# Reading a minibinder interface on a Pleckstrin homology domain protein

The target is a bacterial Pleckstrin homology domain-containing protein from Thermoplasmata, possibly represented here by a single domain.

Target sequence: MGLTKKDLTVDDEGIIIDHSLVSLTLPYSEIEDAVLVDEESFKLGHVVSGEKTDRRYIGKYVNSAFGIYTMYAYADVPKFIVVTYGGGKTLVFNLPTVSATEKTAEKMGAVSE

The site lies mostly on strands. These supply the hydrophobic Val48, Val62, Phe66 and Ile68, the polar or charged His46, Ser49, Lys60, Asn63 and Lys89, and Gly67 and Gly88. Loops add Gly45, Ser64 and Ala65.

The binder has 77 residues and faces this site with helix 2, helix 3 and the loop between them.

Starting sequence: MSLAELLERLIGRLRELVRLESGEEARFYKRLIEAIKREFPDGAKNIPRVVRALERMLAVVEEEERRARRRARRRSQ

Predicted complex (target, then binder):
């Protein structure tokens, strides 16, 4: 028993987000690109639906860098993984710590920006 | 395609989605139109990064419209 059920899982098969505001299953075969970025590299933009608070960024967002995109992140973690999938769609997410986010990005083969 | 043309086409496709969908889906597309207008105001510069973002968004919205039209045809059969 090594796996604790969480809203976000990143494993050898892909990414699963199972949250009331975001439900997304991405096998790695659908992932076109992944980039690790700093908070300063993009603007969150405008939330279309979901949550934008001091604690979490979760939902559908629009900005000039990514267009419409899915956000699943901790607001106090200034690192993000930007995933392009399914013919040009964008997921932006992070984990509860900078270290966990960086380790996950490395595991996924993400390019650092 | 120019930035102005991309924006016009994008909003046009989203308006069609508002017409094709109902309830929460239609409200989502209405909110999306408003968010786009805020993030890409009139006179926005034709910056390559911005054009690429709009091209991605248009592609996503066009696929959603195709899916919505397929659902509508199935309901009529």
């Amino acid at each position: 028993m090594g796996l604790t059920k969480k809203d976000l899982t990143v494993d050898d098969e892909g990414i699963i987000i199972d949250h009331s505001l975001v439900s997304l299953t991405l096998p790695y075969s659908e992932i076109e690109d992944a980039v690790l970025v700093d908070e300063e590299s993009f603007k969150l933009g405008h939330v279309v639906s979901g949550e934008k608070t001091d604690r979490r960024y979760i939902g559908k967002y629009v900005n000039s860098a990514f267009g419409i995109y899915t956000m699943y992140a901790y607001a106090d973690v200034p690192k993000f993984i930007v995933v392009t999938y399914g013919g040009g769609k964008t997921l932006v997410f992070n984990l509860p710590t900078v270290s966990a986010t960086e380790k996950t990005a490395e595991k996924m083969g993400a390019v650092s920006e | 395609m120019s930035l102005a043309e991309l924006l016009e086409r994008l909003i046009g496709r989203l308006r069609e989605l508002v017409r094709l969908e109902s309830g929460e889906e239609a409200r989502f597309y209405k909110r999306l139109i408003e968010a786009i207008k805020r993030e890409f105001p009139d006179g926005a510069k034709n910056i390559p990064r911005v054009v690429r973002a709009l091209e991605r968004m248009l592609a996503v919205v066009e696929e959603e419209e195709r899916r919505a039209r397929r659902r509508a045809r199935r309901r009529s059969q």

Every structure and outcome here is computed, and none rests on a binding measurement. Each candidate makes substitutions in the binder and is compared with the baseline, the best design so far.

## 1. What does R56F do in helix 3?

Predicted binding is reduced. The binder's Arg56 hydrogen-bonds to the backbone of target Ala65, which a phenylalanine side chain cannot do. Losing that bond is a plausible cause, although the candidate cannot be placed reliably enough to check.

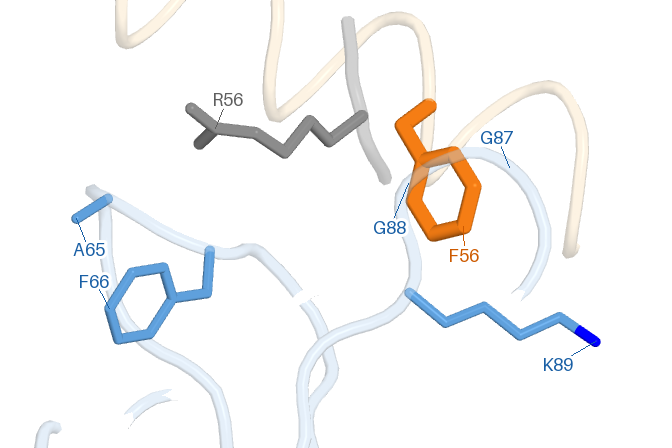
R56F, with the old side chain in gray, the new one in orange, and target Ala65, Phe66, Gly87, Gly88 and Lys89 in blue. Here and below, any dashes link polar atoms that lie close in one sampled model; only those that persist from model to model count as bonds in the text.

## 2. How does R31M/L32I fare in helix 2?

The modelled interface deteriorates. In the baseline, Arg31 lies against target Val48 and hydrogen-bonds to its backbone, while Leu32 contacts target Val48 and Ile68. Methionine cannot supply that bond, and isoleucine reshapes the hydrophobic contact. The new binding mode is uncertain, and either substitution could be responsible.

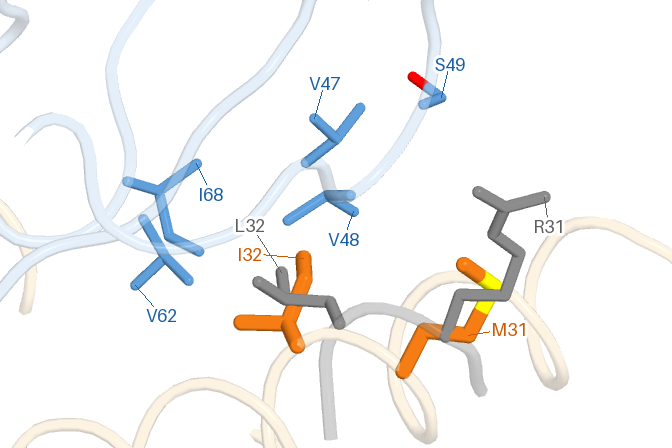
R31M/L32I beside target Val47, Val48, Ser49, Val62 and Ile68.

## 3. What follows from R31T alone?

It reduces predicted binding and leaves the binder's placement in doubt. Threonine can donate a hydrogen bond, but is probably too short to reach the backbone of target Val48. Arginine's combination of length and a polar tip appears to matter.

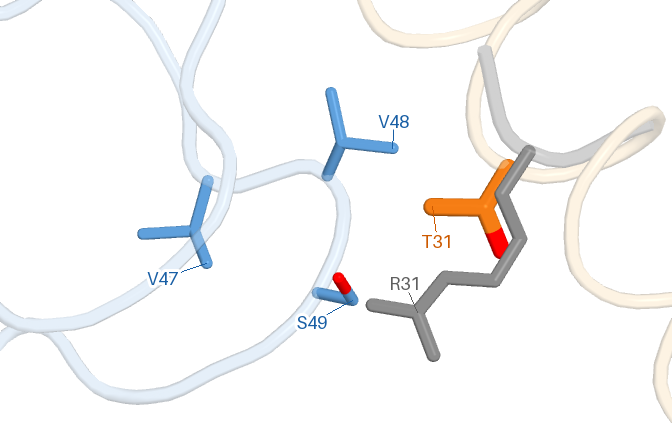
R31T near target Val47, Val48 and Ser49.

## 4. What happens with R49P in helix 3?

The modelled interface deteriorates. The binder's Arg49 only grazes target Ser64 and Ala65, so lost contacts explain little, and the candidate yields no dependable complex. Proline restricts the backbone and lacks an amide hydrogen, so it may disturb the helix here.

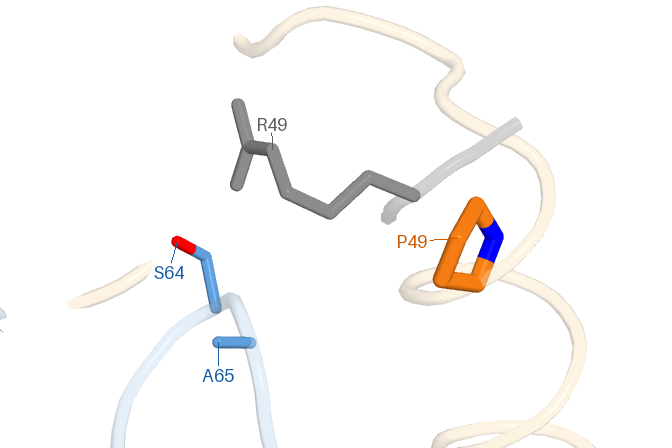
R49P with target Ser64 and Ala65.

## 5. What is the effect of R38K/A44M, in helix 2 and the loop?

Predicted binding is improved, and this candidate becomes the baseline. Lys38 still rests against target His46 but lacks the hydrogen bond that Arg38 makes to it. Met44 brushes target Ser64, whereas Ala44 has no consistent contact. Elsewhere, the binder's Arg67 is no longer close to target Lys89, which may relieve repulsion between positive charges. This comparison alone cannot assign credit to either substitution.

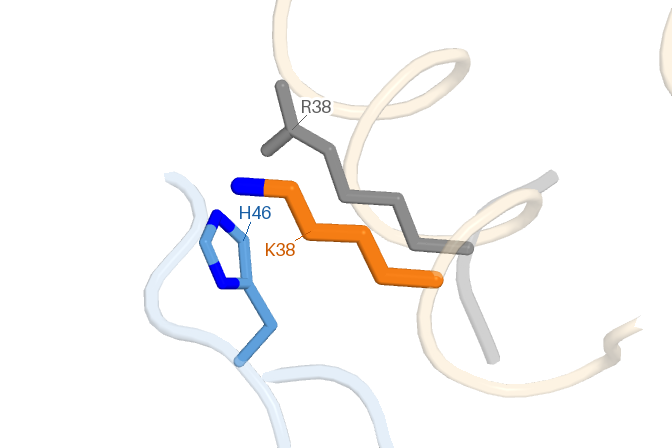
R38K next to target His46.

## 6. What does the reversal K38R do?

Predicted binding is essentially unchanged, so the baseline keeps Lys38. Arginine regains the hydrogen bond to target His46, with no evident benefit. Since this candidate differs from the start only by A44M, methionine appears to account for the preceding gain, though its faint contact hardly explains why.

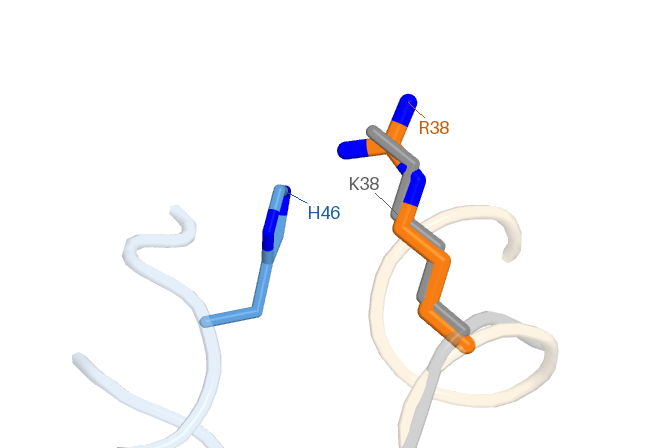
K38R alongside target His46.

## 7. How does F40T/R56K, in the loop and helix 3, compare?

The modelled interface deteriorates sharply. In the baseline, Phe40 sits against target Ser64, while Arg56 now only skims target Ala65, Phe66 and Gly88. Threonine removes a large ring that may support the loop, but the candidate's position is unresolved and the lysine could also contribute.

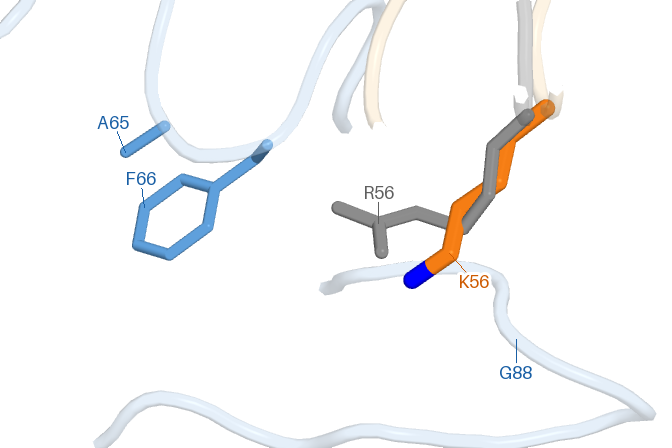
R56K near target Ala65, Phe66 and Gly88.

## 8. What about F40M/R56K?

Predicted binding is greatly reduced, and no trustworthy arrangement emerges. Methionine preserves hydrophobic character beside target Ser64, but is flexible where phenylalanine is flat and rigid. Ring shape may therefore matter. However, this candidate shares R56K with the previous one, and that substitution could explain both losses.

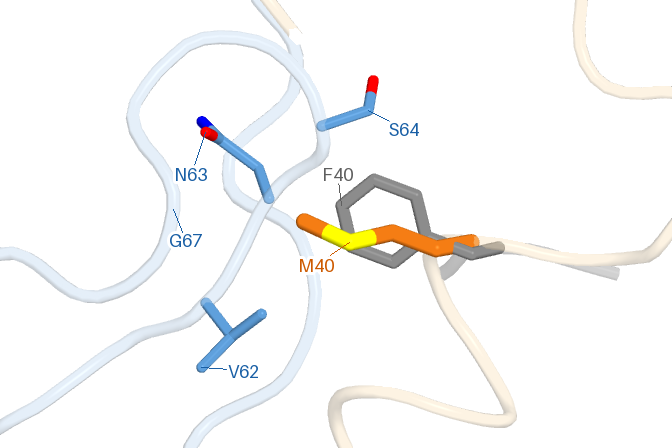
F40M with target Val62, Asn63, Ser64 and Gly67.

## 9. Where does F40Q/V50N lead?

It leads to a large reduction in predicted binding. Polar amides replace the binder's Phe40, which contacts target Ser64, and Val50 in helix 3, which scarcely reaches it. The new contacts cannot be read reliably. A loss with Arg56 intact strengthens the case for Phe40, although V50N prevents a clean attribution.

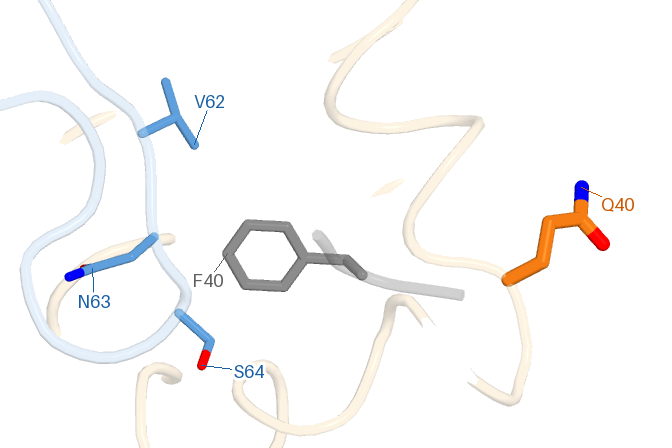
F40Q, with the candidate laid onto the earlier design's pose, beside target Val62, Asn63 and Ser64.

## 10. What does L32I do by itself?

The modelled interface deteriorates severely. Leu32 lies against target Val48 and Ile68, whereas the isoleucine candidate finds no convincing fit. The two side chains are equal in size and similarly hydrophobic, but isoleucine branches nearer the backbone and favors helices less. Hydrophobicity alone seems insufficient at this position.

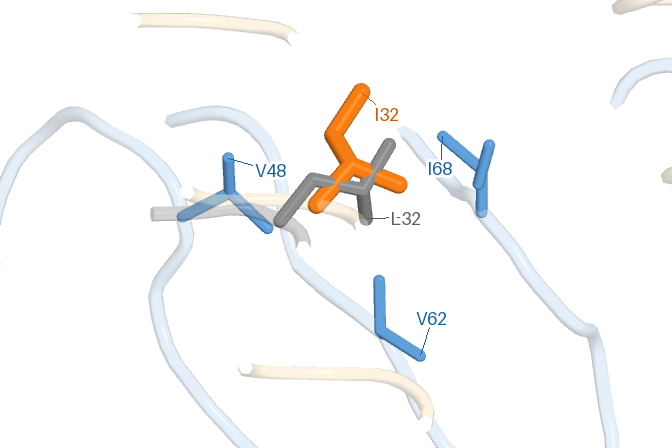
L32I facing target Val48, Val62 and Ile68.

## 11. How does L32K fare at the same position?

Predicted binding is strongly reduced, with the binder's orientation left uncertain. In leucine's place, lysine would bring a charge against target Val48 and Ile68, whose side chains cannot compensate for lost hydration. Together with L32I, this suggests a need for both nonpolar chemistry and leucine's shape.

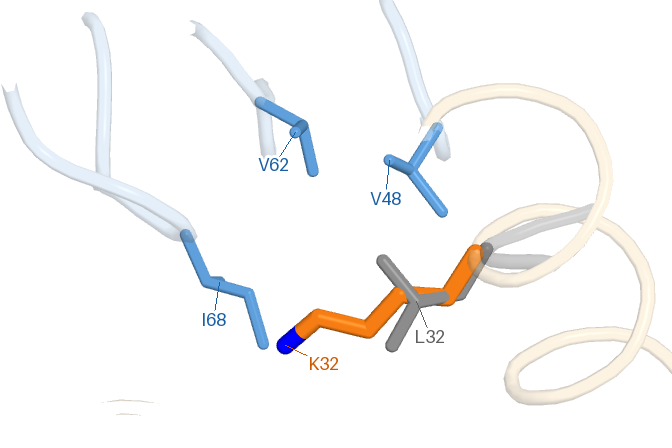
L32K, superimposed on the earlier design's pose, with target Val48, Val62 and Ile68.

## 12. What comes of V50P in helix 3?

The modelled interface improves, and V50P joins the baseline. Pro50 settles against target Ser64, which valine only grazes. Its compact ring may fit this target loop while stiffening the binder's backbone. Proline is often tolerated near the beginning of a helix, though the contrast with R49P suggests that exact position matters.

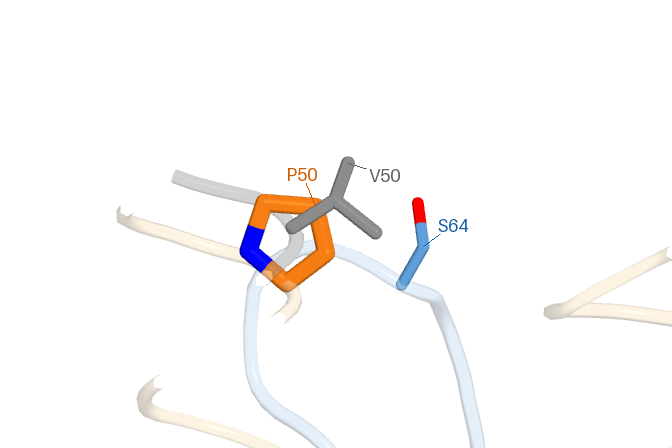
V50P beside target Ser64.

## 13. What does R49K/V60E change in helix 3?

Predicted binding is improved, and both substitutions are carried forward. Lys49 keeps the contact with target Ala65 that Arg49 makes in the current baseline. Val60 has no regular partner, whereas Glu60 lightly touches target Ile68 and Lys89, possibly attracted by the lysine's opposite charge.

Across the interface, the binder's Glu39 gains hydrogen bonds to target His46 and the backbone of Ser64, while its Ala35 loses contact with His46. The benefit may thus be partly indirect, and neither substitution can claim it alone.

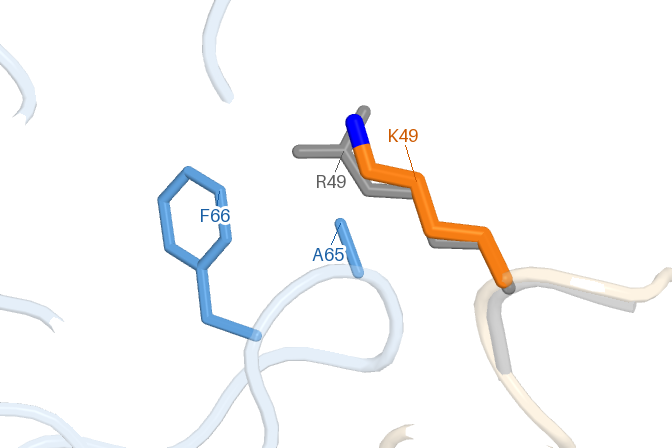
R49K near target Ala65 and Phe66.

## 14. How does R31E/K38V play out in helix 2?

The modelled interface deteriorates greatly. Glu31 loses arginine's hydrogen bond to the backbone of target Val48 and retains only a marginal contact, consistent with a carboxylate's inability to donate a hydrogen bond. The short Val38 loses lysine's contact with target His46. Both losses plausibly contribute.

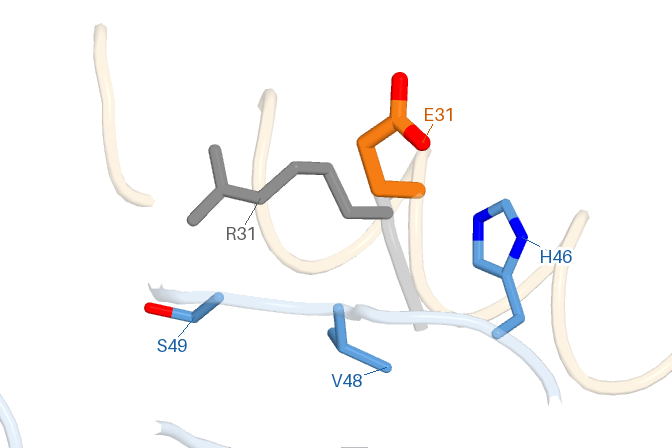
R31E with target His46, Val48 and Ser49.

## 15. What results from K38M/E39H in helix 2?

Predicted binding is much reduced. In the baseline, Lys38 contacts target His46, while Glu39 nestles against target Gly45, His46, Val62 and Asn63 and hydrogen-bonds to His46 and the Ser64 backbone. Histidine probably cannot reproduce that network, but the candidate's geometry is unreliable and K38M may share the blame.

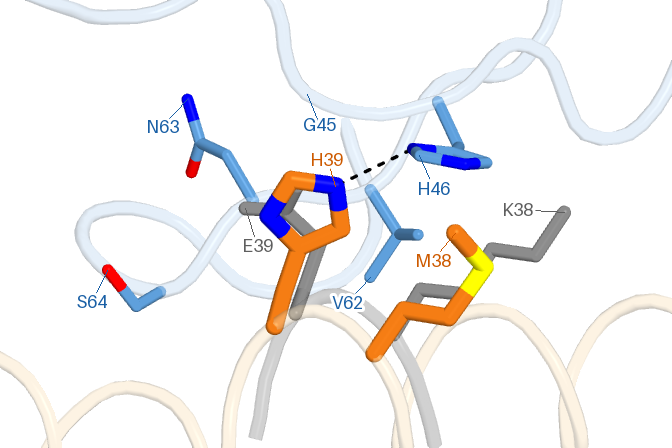
K38M/E39H among target Gly45, His46, Val62, Asn63 and Ser64.

## 16. What does E39M do alone?

The modelled interface deteriorates steeply, and the binder has no well-defined placement. Methionine offers comparable reach but lacks the carboxylate that accepts hydrogen bonds from target His46 and the Ser64 backbone. This single substitution points to the importance of glutamate's polar end.

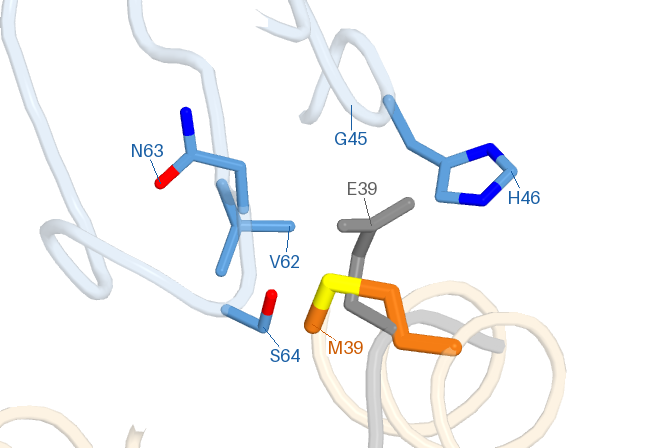
E39M beside target Gly45, His46, Val62, Asn63 and Ser64.

## 17. How does the combination E39M/P50H fare?

Predicted binding is again greatly reduced. Met39 contacts target His46, Val62 and Asn63 but makes neither of glutamate's hydrogen bonds. His50 keeps proline's contact with target Ser64 and adds a hydrogen bond to it.

Other contacts shift too. On the binder, Leu32 gains target Val62, Ala35 trades Val62 for His46, and Arg56 bonds to the Ala65 backbone, while Phe28 and Lys49 lose target Ile68 and Ala65, respectively. The new interactions apparently cannot make up for losing Glu39.

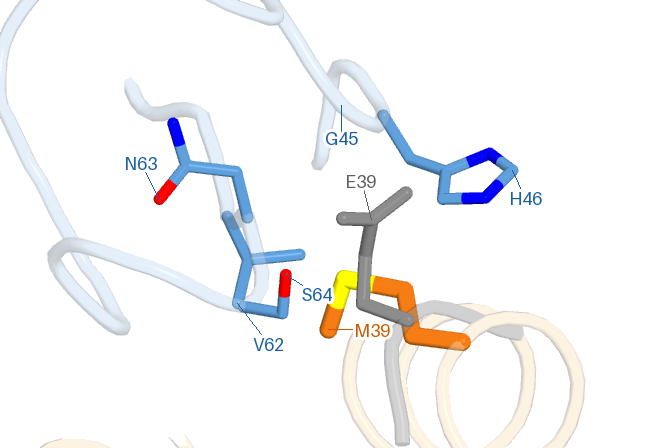
E39M in this pairing, with target Gly45, His46, Val62, Asn63 and Ser64.

## 18. What is the outcome of A35L/M44R, in helix 2 and the loop?

The modelled interface deteriorates by a wide margin. Ala35 contacts target Val62, and the larger Leu35 reaches His46 and Val48 as well. The binder's Leu32 also gains Val62, but its Lys38 loses His46, and Arg44 lacks methionine's light touch on target Ser64. Leucine may crowd the interface, or removing Met44 may undo its earlier benefit; the two effects cannot be separated.

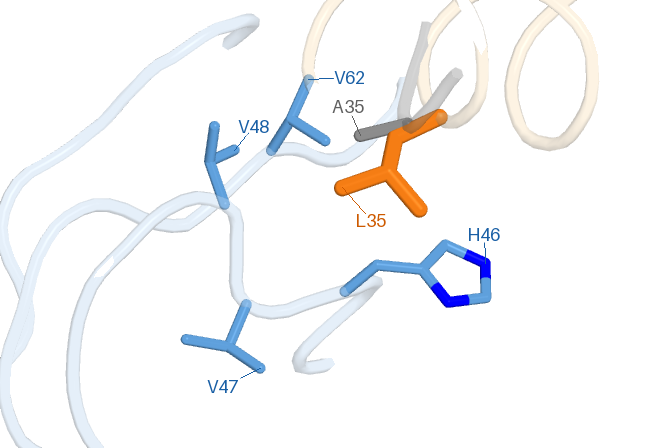
A35L facing target His46, Val47, Val48 and Val62.

## The resulting design and what the target wants

Candidate 13 is the best overall. It carries R38K/A44M/R49K/V50P/V60E, its interface is modelled with confidence, and its predicted binding is greatly improved over the start.

Final sequence: MSLAELLERLIGRLRELVRLESGEEARFYKRLIEAIKKEFPDGMKNIPKPVRALERMLAEVEEEERRARRRARRRSQ

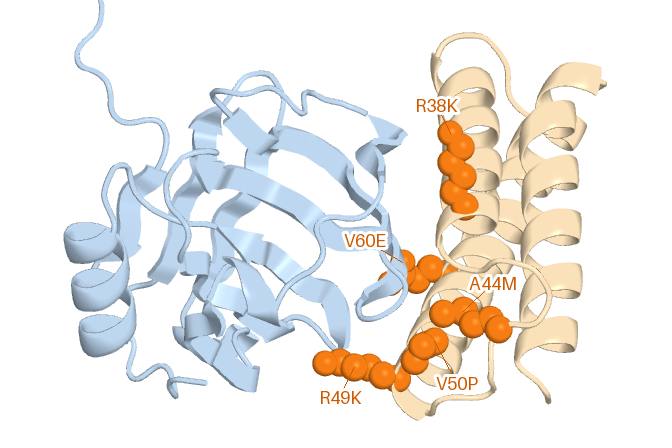
The whole final complex, with the target in pale blue, the binder in pale orange and the side chains that differ from the start as orange spheres.

The predictions favor a hydrophobic face on helix 2 against the target's strands. Leucine is preferred at binder position 32, against target Val48 and Ile68. Beside it, Phe28 spans target Val48, Ser49, Lys60 and Ile68, while Ala53 and Met57 on helix 3 cover target Phe66, Gly67 and Ile68, although these three binder positions are untested.

Around this face, the favored polar groups are Arg31, a long donor reaching the backbone of target Val48, and Glu39, an acceptor for target His46 and the Ser64 backbone. Position 38 accepts lysine or arginine. Arginine is preferred to phenylalanine at position 56, where it bonds to the backbone of target Gly88 in the final design. Near target Ser64, the models favor Met44, Pro50 and, less certainly, Phe40. Lys49 and Glu60 are supported as a pair.

The predictions argue against isoleucine or lysine at binder position 32, a short side chain at 31, loss of the carboxylate at 39 and proline at 49. Paired substitutions also suggest caution with a negative charge at 31, extra bulk at 35 and removal of the ring at 40.